# Shaping a nanobody against an HPt domain-containing protein

The starting design was a nanobody of 112 residues, and the modelling found no reliable way to seat it on its target, an HPt domain-containing protein. Every structure and binding effect described here was computed, and none was measured.

Target sequence: MIYNLDKINEMAEGDMDFINSVISVFLDEVPQDLEGLEAALGQQNYEQVYQLAHKIKPNVDLLGMEQTRAVALQIETLGKNEANMNEIQAVFPVLKKDIHQVVSELKKDFNL

Starting nanobody sequence: EVQLVESGGGLVQAGGSLRLSCVASGIKDIQGLMAWYRQPPGNERDWVATIFHGLTKYADSVKGRFTVSRDNAKNTLYLQMNSLEPEDTATYYCWDSNHKIWGQGTLVTVSS

Modelled complex:
Amino acid sequence: MIYNLDKINEMAEGDMDFINSVISVFLDEVPQDLEGLEAALGQQNYEQVYQLAHKIKPNVDLLGMEQTRAVALQIETLGKNEANMNEIQAVFPVLKKDIHQVVSELKKDFNL
Amino acid sequence: EVQLVESGGGLVQAGGSLRLSCVASGIKDIQGLMAWYRQPPGNERDWVATIFHGLTKYADSVKGRFTVSRDNAKNTLYLQMNSLEPEDTATYYCWDSNHKIWGQGTLVTVSS
């Protein structure tokens, strides 16, 4: 299991409706943001790479995905500095794999 | 550098209203999970409200009286406090989970 709910539970313990809503927002937005990030890499669009990595980062952090957050932060920083598209493209597959894995796990665990 | 600055605190009579603001500077936006906490005199910091995208959650003690909202164009988080009671007396802090930072706080004193 690549994720945990420790951070969500600190602020919503005992409210499964809130937790389910947070997971639903994740599943609605993060896969689309990832697809947009991948397209931005293909277009060498540093601004969109920066914006989408910045948007993804807090979502994976909320699910306790510390290594995935670190990769998102790396991509965000490189995009912001308009530096080294080759390095961004080299680490992006790690982000993609982790997000695909967590999406699969969340759908299974929350019967979605 | 990233900073959160709360404002809008002050002295108010019981039954009154206040609107707190938390302005973020040195960051591009306030997209992640944000929260309000409060610290009553001589007590520990208590969670008050959370906002994540369009989702909100409130502590039972403030539900129906307080409303958290966010204006992304102004990088500002708000806390509207209605029907204030003396037990609402506290220093109010905003929290930004994306940058893991606290504001310096704004004092709210509710007199009977």
């Amino acid at each position: 299991m690549i994720y945990n709910l420790d951070k969500i539970n600190e602020m919503a313990e005992g409210d499964m409706d809130f937790i389910n809503s947070v997971i639903s927002v994740f599943l609605d937005e993060v896969p689309q943001d990832l697809e947009g990030l991948e397209a931005a890499l293909g277009q060498q669009n540093y601004e969109q790479v920066y914006q989408l990595a910045h948007k993804i980062k807090p979502n994976v952090d909320l699910l306790g995905m510390e290594q995935t957050r670190a990769v998102a932060l790396q991509i965000e920083t490189l995009g912001k500095n308009e530096a080294n598209m080759n390095e961004i493209q080299a680490v992006f597959p790690v982000l993609k794999k982790d997000i695909h894995q967590v999406v699969s796990e969340l759908k299974k665990d929350f019967n979605l | 550098e990233v900073q959160l600055v709360e404002s809008g605190g002050g002295l108010v009579q019981a039954g009154g209203s206040l609107r707190l603001s938390c302005v973020a500077s040195g960051i591009k936006d306030i997209q992640g999970l944000m929260a309000w906490y409060r610290q009553p005199p001589g007590n520990e910091r208590d969670w008050v409200a959370t906002i994540f995208h369009g989702l909100t959650k409130y502590a039972d003690s403030v539900k129906g009286r307080f409303t958290v909202s966010r204006d992304n164009a102004k990088n500002t988080l708000y806390l509207q406090m209605n029907s204030l009671e003396p037990e609402d007396t506290a220093t109010y802090y905003c929290w930004d989970s994306n940058h893991k930072i606290w504001g310096q706080g704004t004092l709210v004193t509710v007199s009977s």

Residues are numbered sequentially along each chain, without an antibody numbering scheme. Each design made one change to the running best, which at first was the starting nanobody.

## The CDR2 and CDR3 loops

The first design carried F52W in the binder's CDR2. Judged against the running best, it conferred about the same predicted binding. Neither the phenylalanine nor the larger tryptophan gave a dependable placement on the target, so there were no contacts to compare, and F52 stayed.

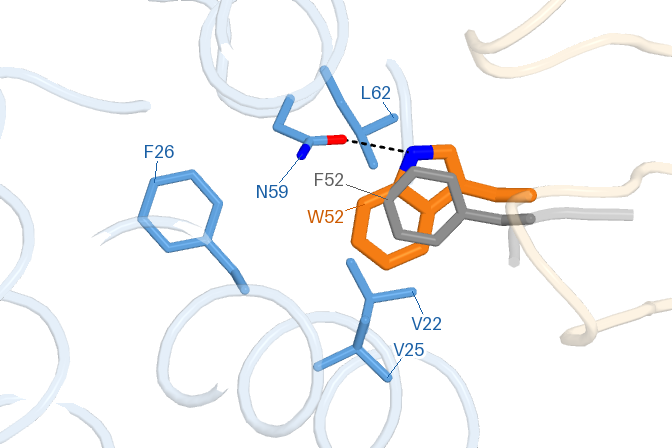
F52W beside target V22, V25, F26, N59 and L62, with the old side chain in gray, the new one in orange and target residues in blue. Each close-up shows one of several predicted models, with close polar atoms joined by dashes; the discussion ignores those that don't recur across predictions.

S97K, in CDR3, was expected to weaken the complex. A small hydroxyl side chain gave way to a long, positively charged one, but the binder's position was uncertain before and after, leaving the loss unexplained. Serine was retained.

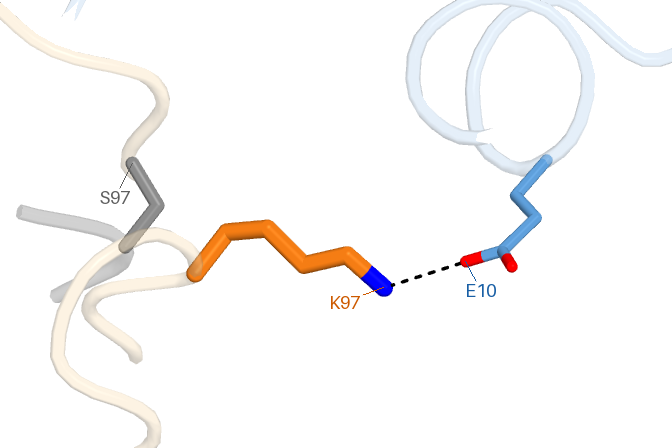
S97K shown with target E10.

The predicted consequence of N98Y, at the next CDR3 position, was stronger binding. The binder now took up a well-defined position, with its Y98 lying against target K57, P58, D61 and R69. A tyrosine ring offers more surface than asparagine to a proline and to the long side chains of lysine and arginine, which may have anchored the loop. This design became the running best.

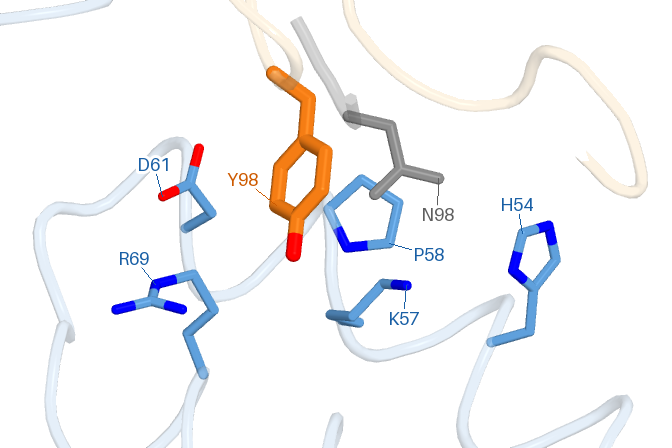
N98Y shown with target H54, K57, P58, D61 and R69.

## CDR1 against the target's helices

For L33R, in CDR1, predicted binding was far lower. The binder's leucine had rested on target M11 and L62, and with arginine the complex no longer had a clear arrangement. Both partners are hydrophobic, so the likely cost was that of pushing a charge into a nonpolar spot. The change was dropped.

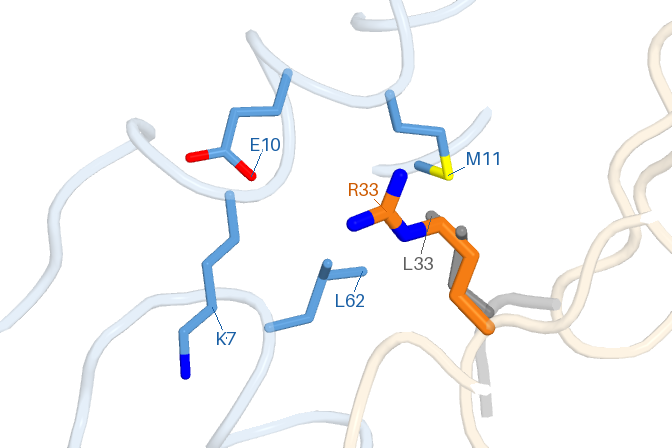
L33R shown with target K7, E10, M11 and L62.

With K28Y swapped into CDR1, the nanobody was predicted to bind much like the running best. Its lysine had lain along target Y50, Q51 and H54. Tyrosine touched only H54, while binder D29 gained contact with that same histidine. The gain may have offset the losses, and the change was not adopted.

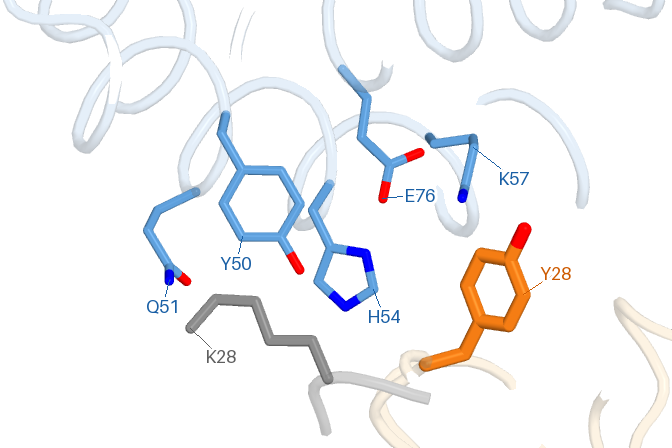
K28Y shown with target Y50, Q51, H54, K57 and E76.

## CDR3 and the charged patch

Carrying Y98D, the binder was modelled to engage the target about as readily as before. In place of the tyrosine's broad packing, aspartate formed salt bridges with target K57 and R69, kept contact with P58 and had a backbone hydrogen bond to R69. It also sat near the like charge of target D61, which may have cancelled part of the benefit. Elsewhere, target H54 gained a backbone hydrogen bond with binder D29 and lost its packing with binder K28. Y98 remained.

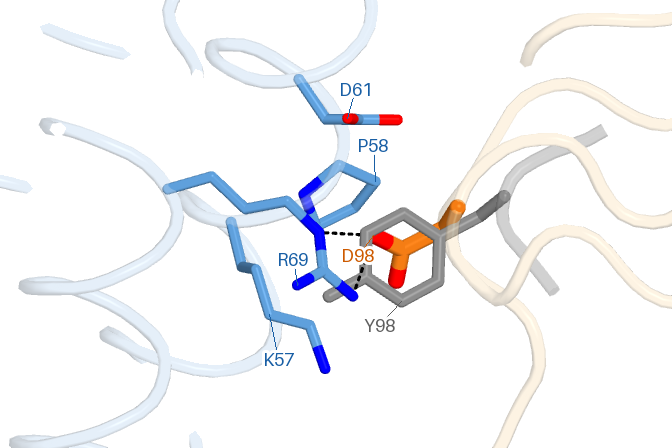
Y98D shown with target K57, P58, D61 and R69.

Y98W was expected to weaken the complex greatly. The tyrosine's fit against target K57, P58, D61 and R69 gave way to an uncertain placement of the whole binder. Aromatic character alone appeared insufficient here, perhaps because the indole was too bulky or lacked the tyrosine's hydroxyl. The design was set aside.

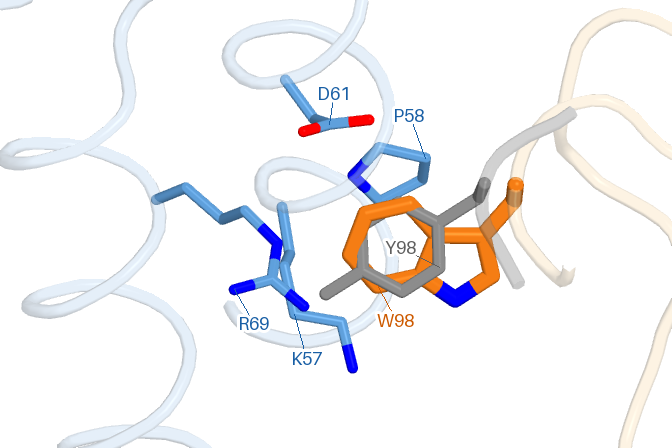
Y98W shown with target K57, P58, D61 and R69.

## CDR2 and CDR1 along the helical surface

The computed consequence of H53L, in CDR2, was weaker binding. The binder's histidine had leaned on target V25, and the leucine variant could not be placed reliably. Leucine would ordinarily suit a valine neighbour, so that contact did not explain the result, though the loss of histidine's polar atoms might. H53 was kept.

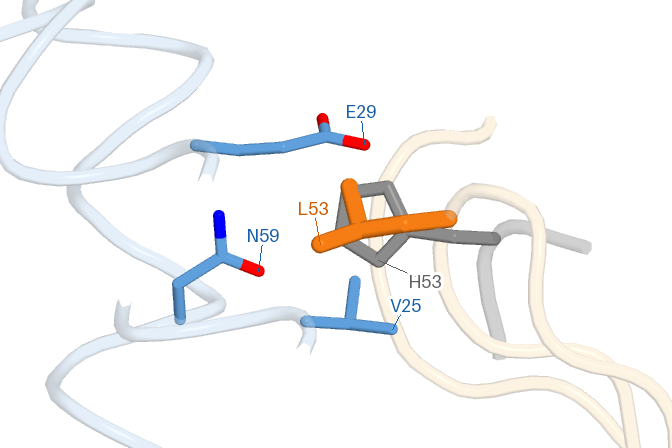
H53L shown with target V25, E29 and N59.

For K28R, predicted binding held roughly steady. Arginine preserved the positive charge but touched only target Y50, where lysine had also reached Q51 and H54. Together with K28Y, this suggested that the exact contacts of binder position 28 mattered little. The running best kept its lysine.

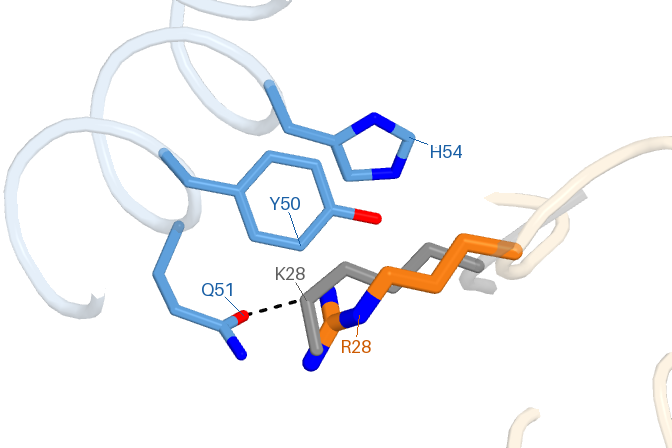
K28R shown with target Y50, Q51 and H54.

Swapping L55H into CDR2 gave a much weaker predicted binder. Leucine had nestled among target F18, S21, V22 and V25, a mostly nonpolar face of one helix, and with histidine no convincing complex emerged. A flat, polar imidazole was probably a poor substitute for a branched hydrocarbon on that face, and the change was discarded.

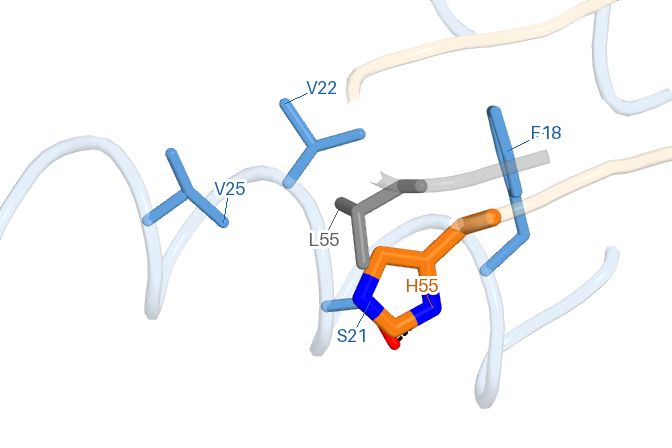
L55H shown with target F18, S21, V22 and V25.

## Around target P58

With Y98R in CDR3, the binder was predicted to engage the target far less readily. It lost the defined position in which tyrosine had covered target K57, P58, D61 and R69. Arginine could in principle pair with D61, but repulsion from the target's K57 and R69 may have dominated, a reading consistent with the tolerance for aspartate. Tyrosine stayed.

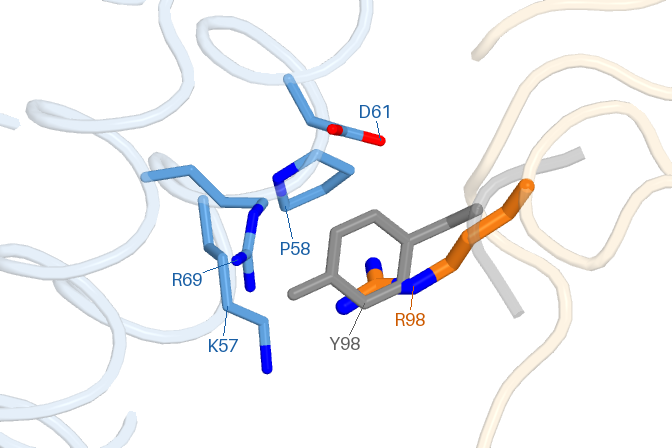
Y98R shown with target K57, P58, D61 and R69.

Judged against the running best, G32R in CDR1 conferred diminished predicted binding. The binder's glycine had only grazed target P58, and the arginine variant had no settled position. There may have been too little room for a long side chain, or the loop may have needed glycine's backbone freedom. Glycine was retained.

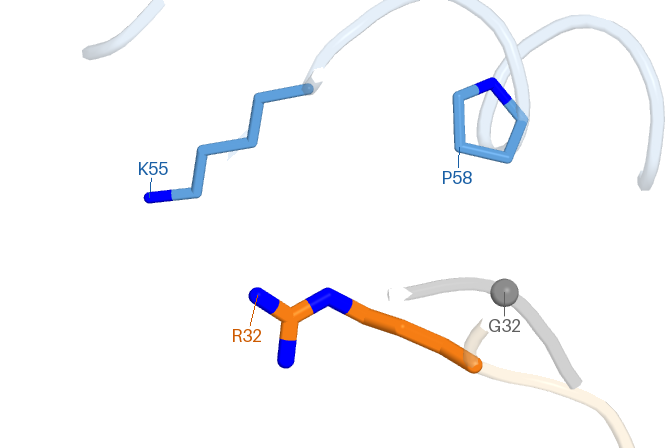
G32R shown with target K55 and P58.

## CDR2 across the target's helices and loop

F52W, now made in the presence of Y98, was expected to strengthen the complex. The binder's phenylalanine had contacted target V22, V25 and L62. Tryptophan kept those partners, extended to F26 and N59, and formed a hydrogen bond with N59. Its larger ring system plausibly covered this hydrophobic surface more fully.

The same change had made little difference in the starting design, which suggested that the extra surface helped only once the binder had a defined seat. F52W/N98Y became the running best.

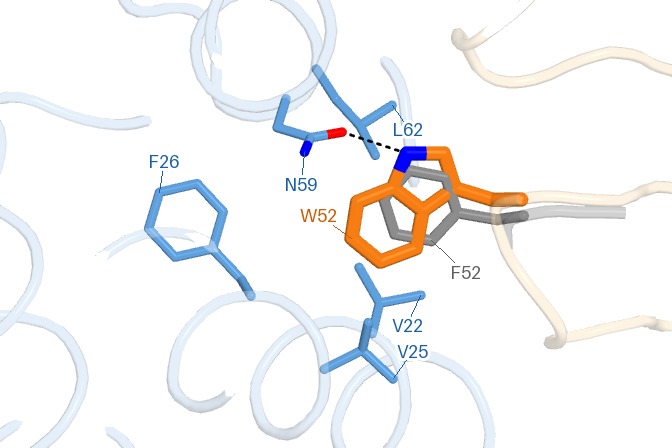
F52W shown with target V22, V25, F26, N59 and L62.

The predicted consequence of K57W, in the binder's CDR2, was greatly weakened binding. This lysine had lain against target A12, D15 and F18 and formed a salt bridge with D15, a loop residue. With tryptophan, the binder's placement became unreliable. Lysine offers a hydrocarbon stem for packing and a charged tip for pairing, and a rigid, neutral ring probably could not serve both roles. The change was rejected.

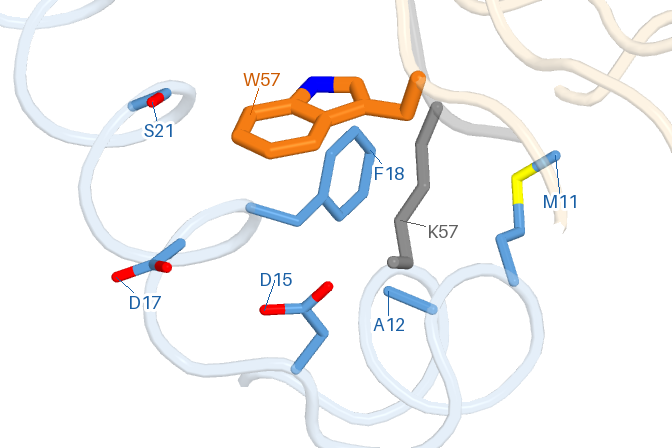
Binder K57W shown with target M11, A12, D15, D17, F18 and S21.

## The middle of CDR1

For Q31D, computed binding was about level. The binder's glutamine had only brushed target H54, K55 and P58, and aspartate made no lasting contact. Elsewhere, binder W47, T50 and L55 gained packing on target E13, M11 and F18, respectively, while binder W52 lost its contacts with F26 and N59, including the hydrogen bond. These shifts seemed to balance, and the change was not carried forward.

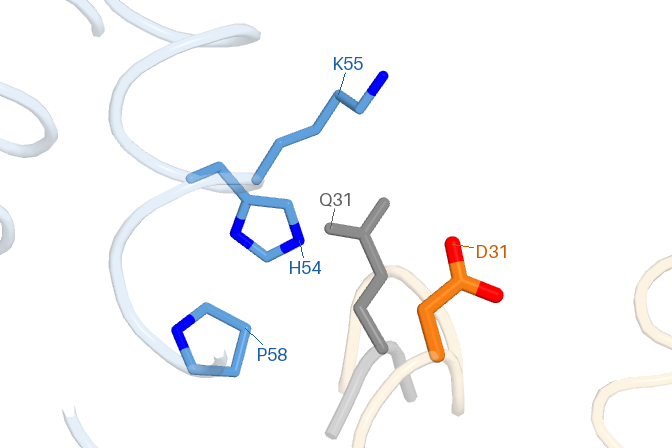
Q31D shown with target H54, K55 and P58.

With Q31L swapped in, the nanobody ended up a stronger predicted binder. Where glutamine had made only glancing contact, leucine rested on target K55, and binder T50 also gained contact with target M11. Leucine probably used the hydrocarbon stem of the lysine, whose charge had not held aspartate in place. The T50 contact had also appeared with Q31D, so it was no guarantee of a gain. Q31L joined the running best.

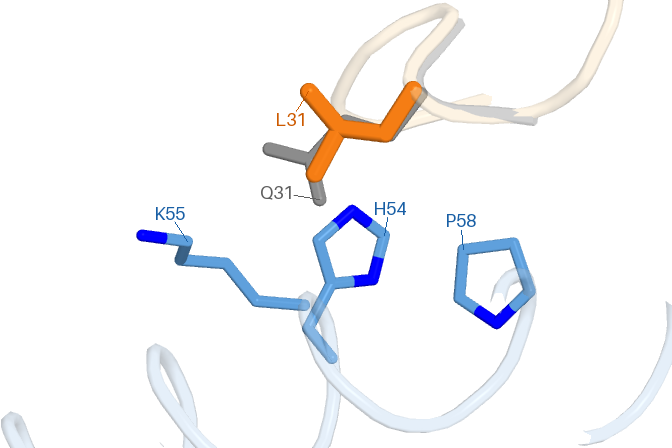
Q31L shown with target H54, K55 and P58.

Given L33M, the binder was modelled to engage the target more readily. Methionine kept the leucine's contacts with target M11 and L62 and also reached F18. The binder's framework residue W47 gained packing on target A12 and E13 and a hydrogen bond to the backbone of M11, while binder W52 and H53 lost their hydrogen bonds to target N59.

Arginine had also offered extra length at this position, so the inference was that reach helped when the side chain stayed nonpolar. L33M was carried forward.

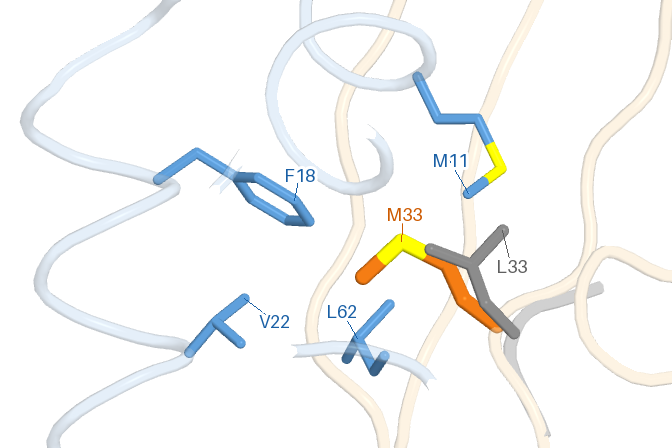
L33M shown with target M11, F18, V22 and L62.

## CDR3 beside target K57 and R69

Judged against the running best, Y98I conferred greatly diminished predicted binding. Isoleucine still touched target P58 and D61 but lost the tyrosine's contacts with target K57 and R69. Tyrosine and aspartate had each engaged those basic residues, which suggested that this was the position's main contribution. Y98 was retained.

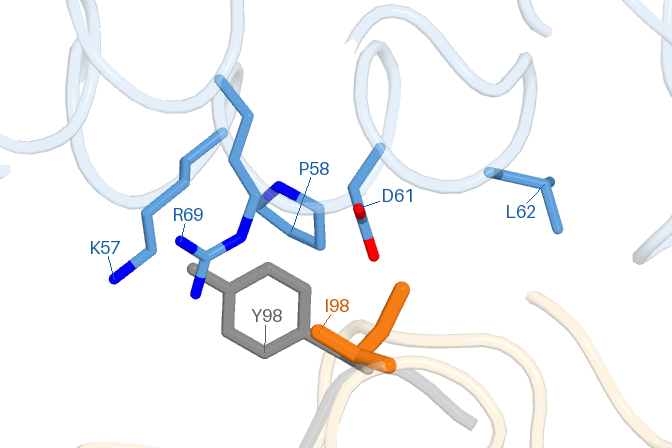
Y98I shown with target K57, P58, D61, L62 and R69.

## The whole interface

The best design overall was Q31L/L33M/F52W/N98Y. It was predicted to bind far better than the starting nanobody, and its interface was modelled with confidence.

Final nanobody sequence: EVQLVESGGGLVQAGGSLRLSCVASGIKDILGMMAWYRQPPGNERDWVATIWHGLTKYADSVKGRFTVSRDNAKNTLYLQMNSLEPEDTATYYCWDSYHKIWGQGTLVTVSS

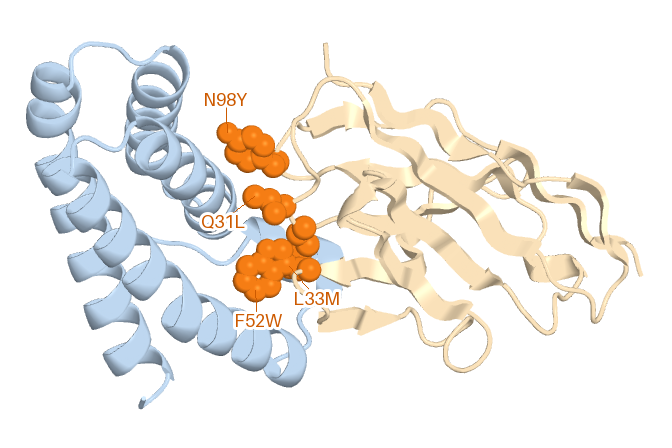
The final complex, with the target in pale blue, the binder in pale orange and the side chains changed by Q31L/L33M/F52W/N98Y as orange spheres.

The predictions favored a binder that covered the target's hydrophobic surface with nonpolar side chains. Binder M33 lay on target M11, F18 and L62, binder W52 on V22, V25 and L62, and binder L55 on the helical face from F18 to V25. The binder's A35, W47, T50 and S97 gathered around target M11, with W47 and T50 hydrogen bonding to its backbone. The bond from W52 to target N59 appeared dispensable.

Around that surface, the predictions favored specific polar partners: lysine at binder position 57 for a salt bridge with target D15, and histidine at 53, which in the final model hydrogen bonded to target E29. Binder position 98 called for a side chain able to engage target K57 and R69, with tyrosine retained and aspartate comparable when tried. Leucine was preferred at binder position 31, although its contact with target K55 was not evident in the final model, and position 28 tolerated both tyrosine and arginine.

The predictions disfavored long, positive side chains at binder positions 32, 33, 97 and 98, histidine at 55, leucine at 53, isoleucine at 98, and tryptophan at 57 or 98. They favored added bulk where it extended an existing nonpolar contact, as at positions 33 and 52, with the surrounding charged partners kept engaged.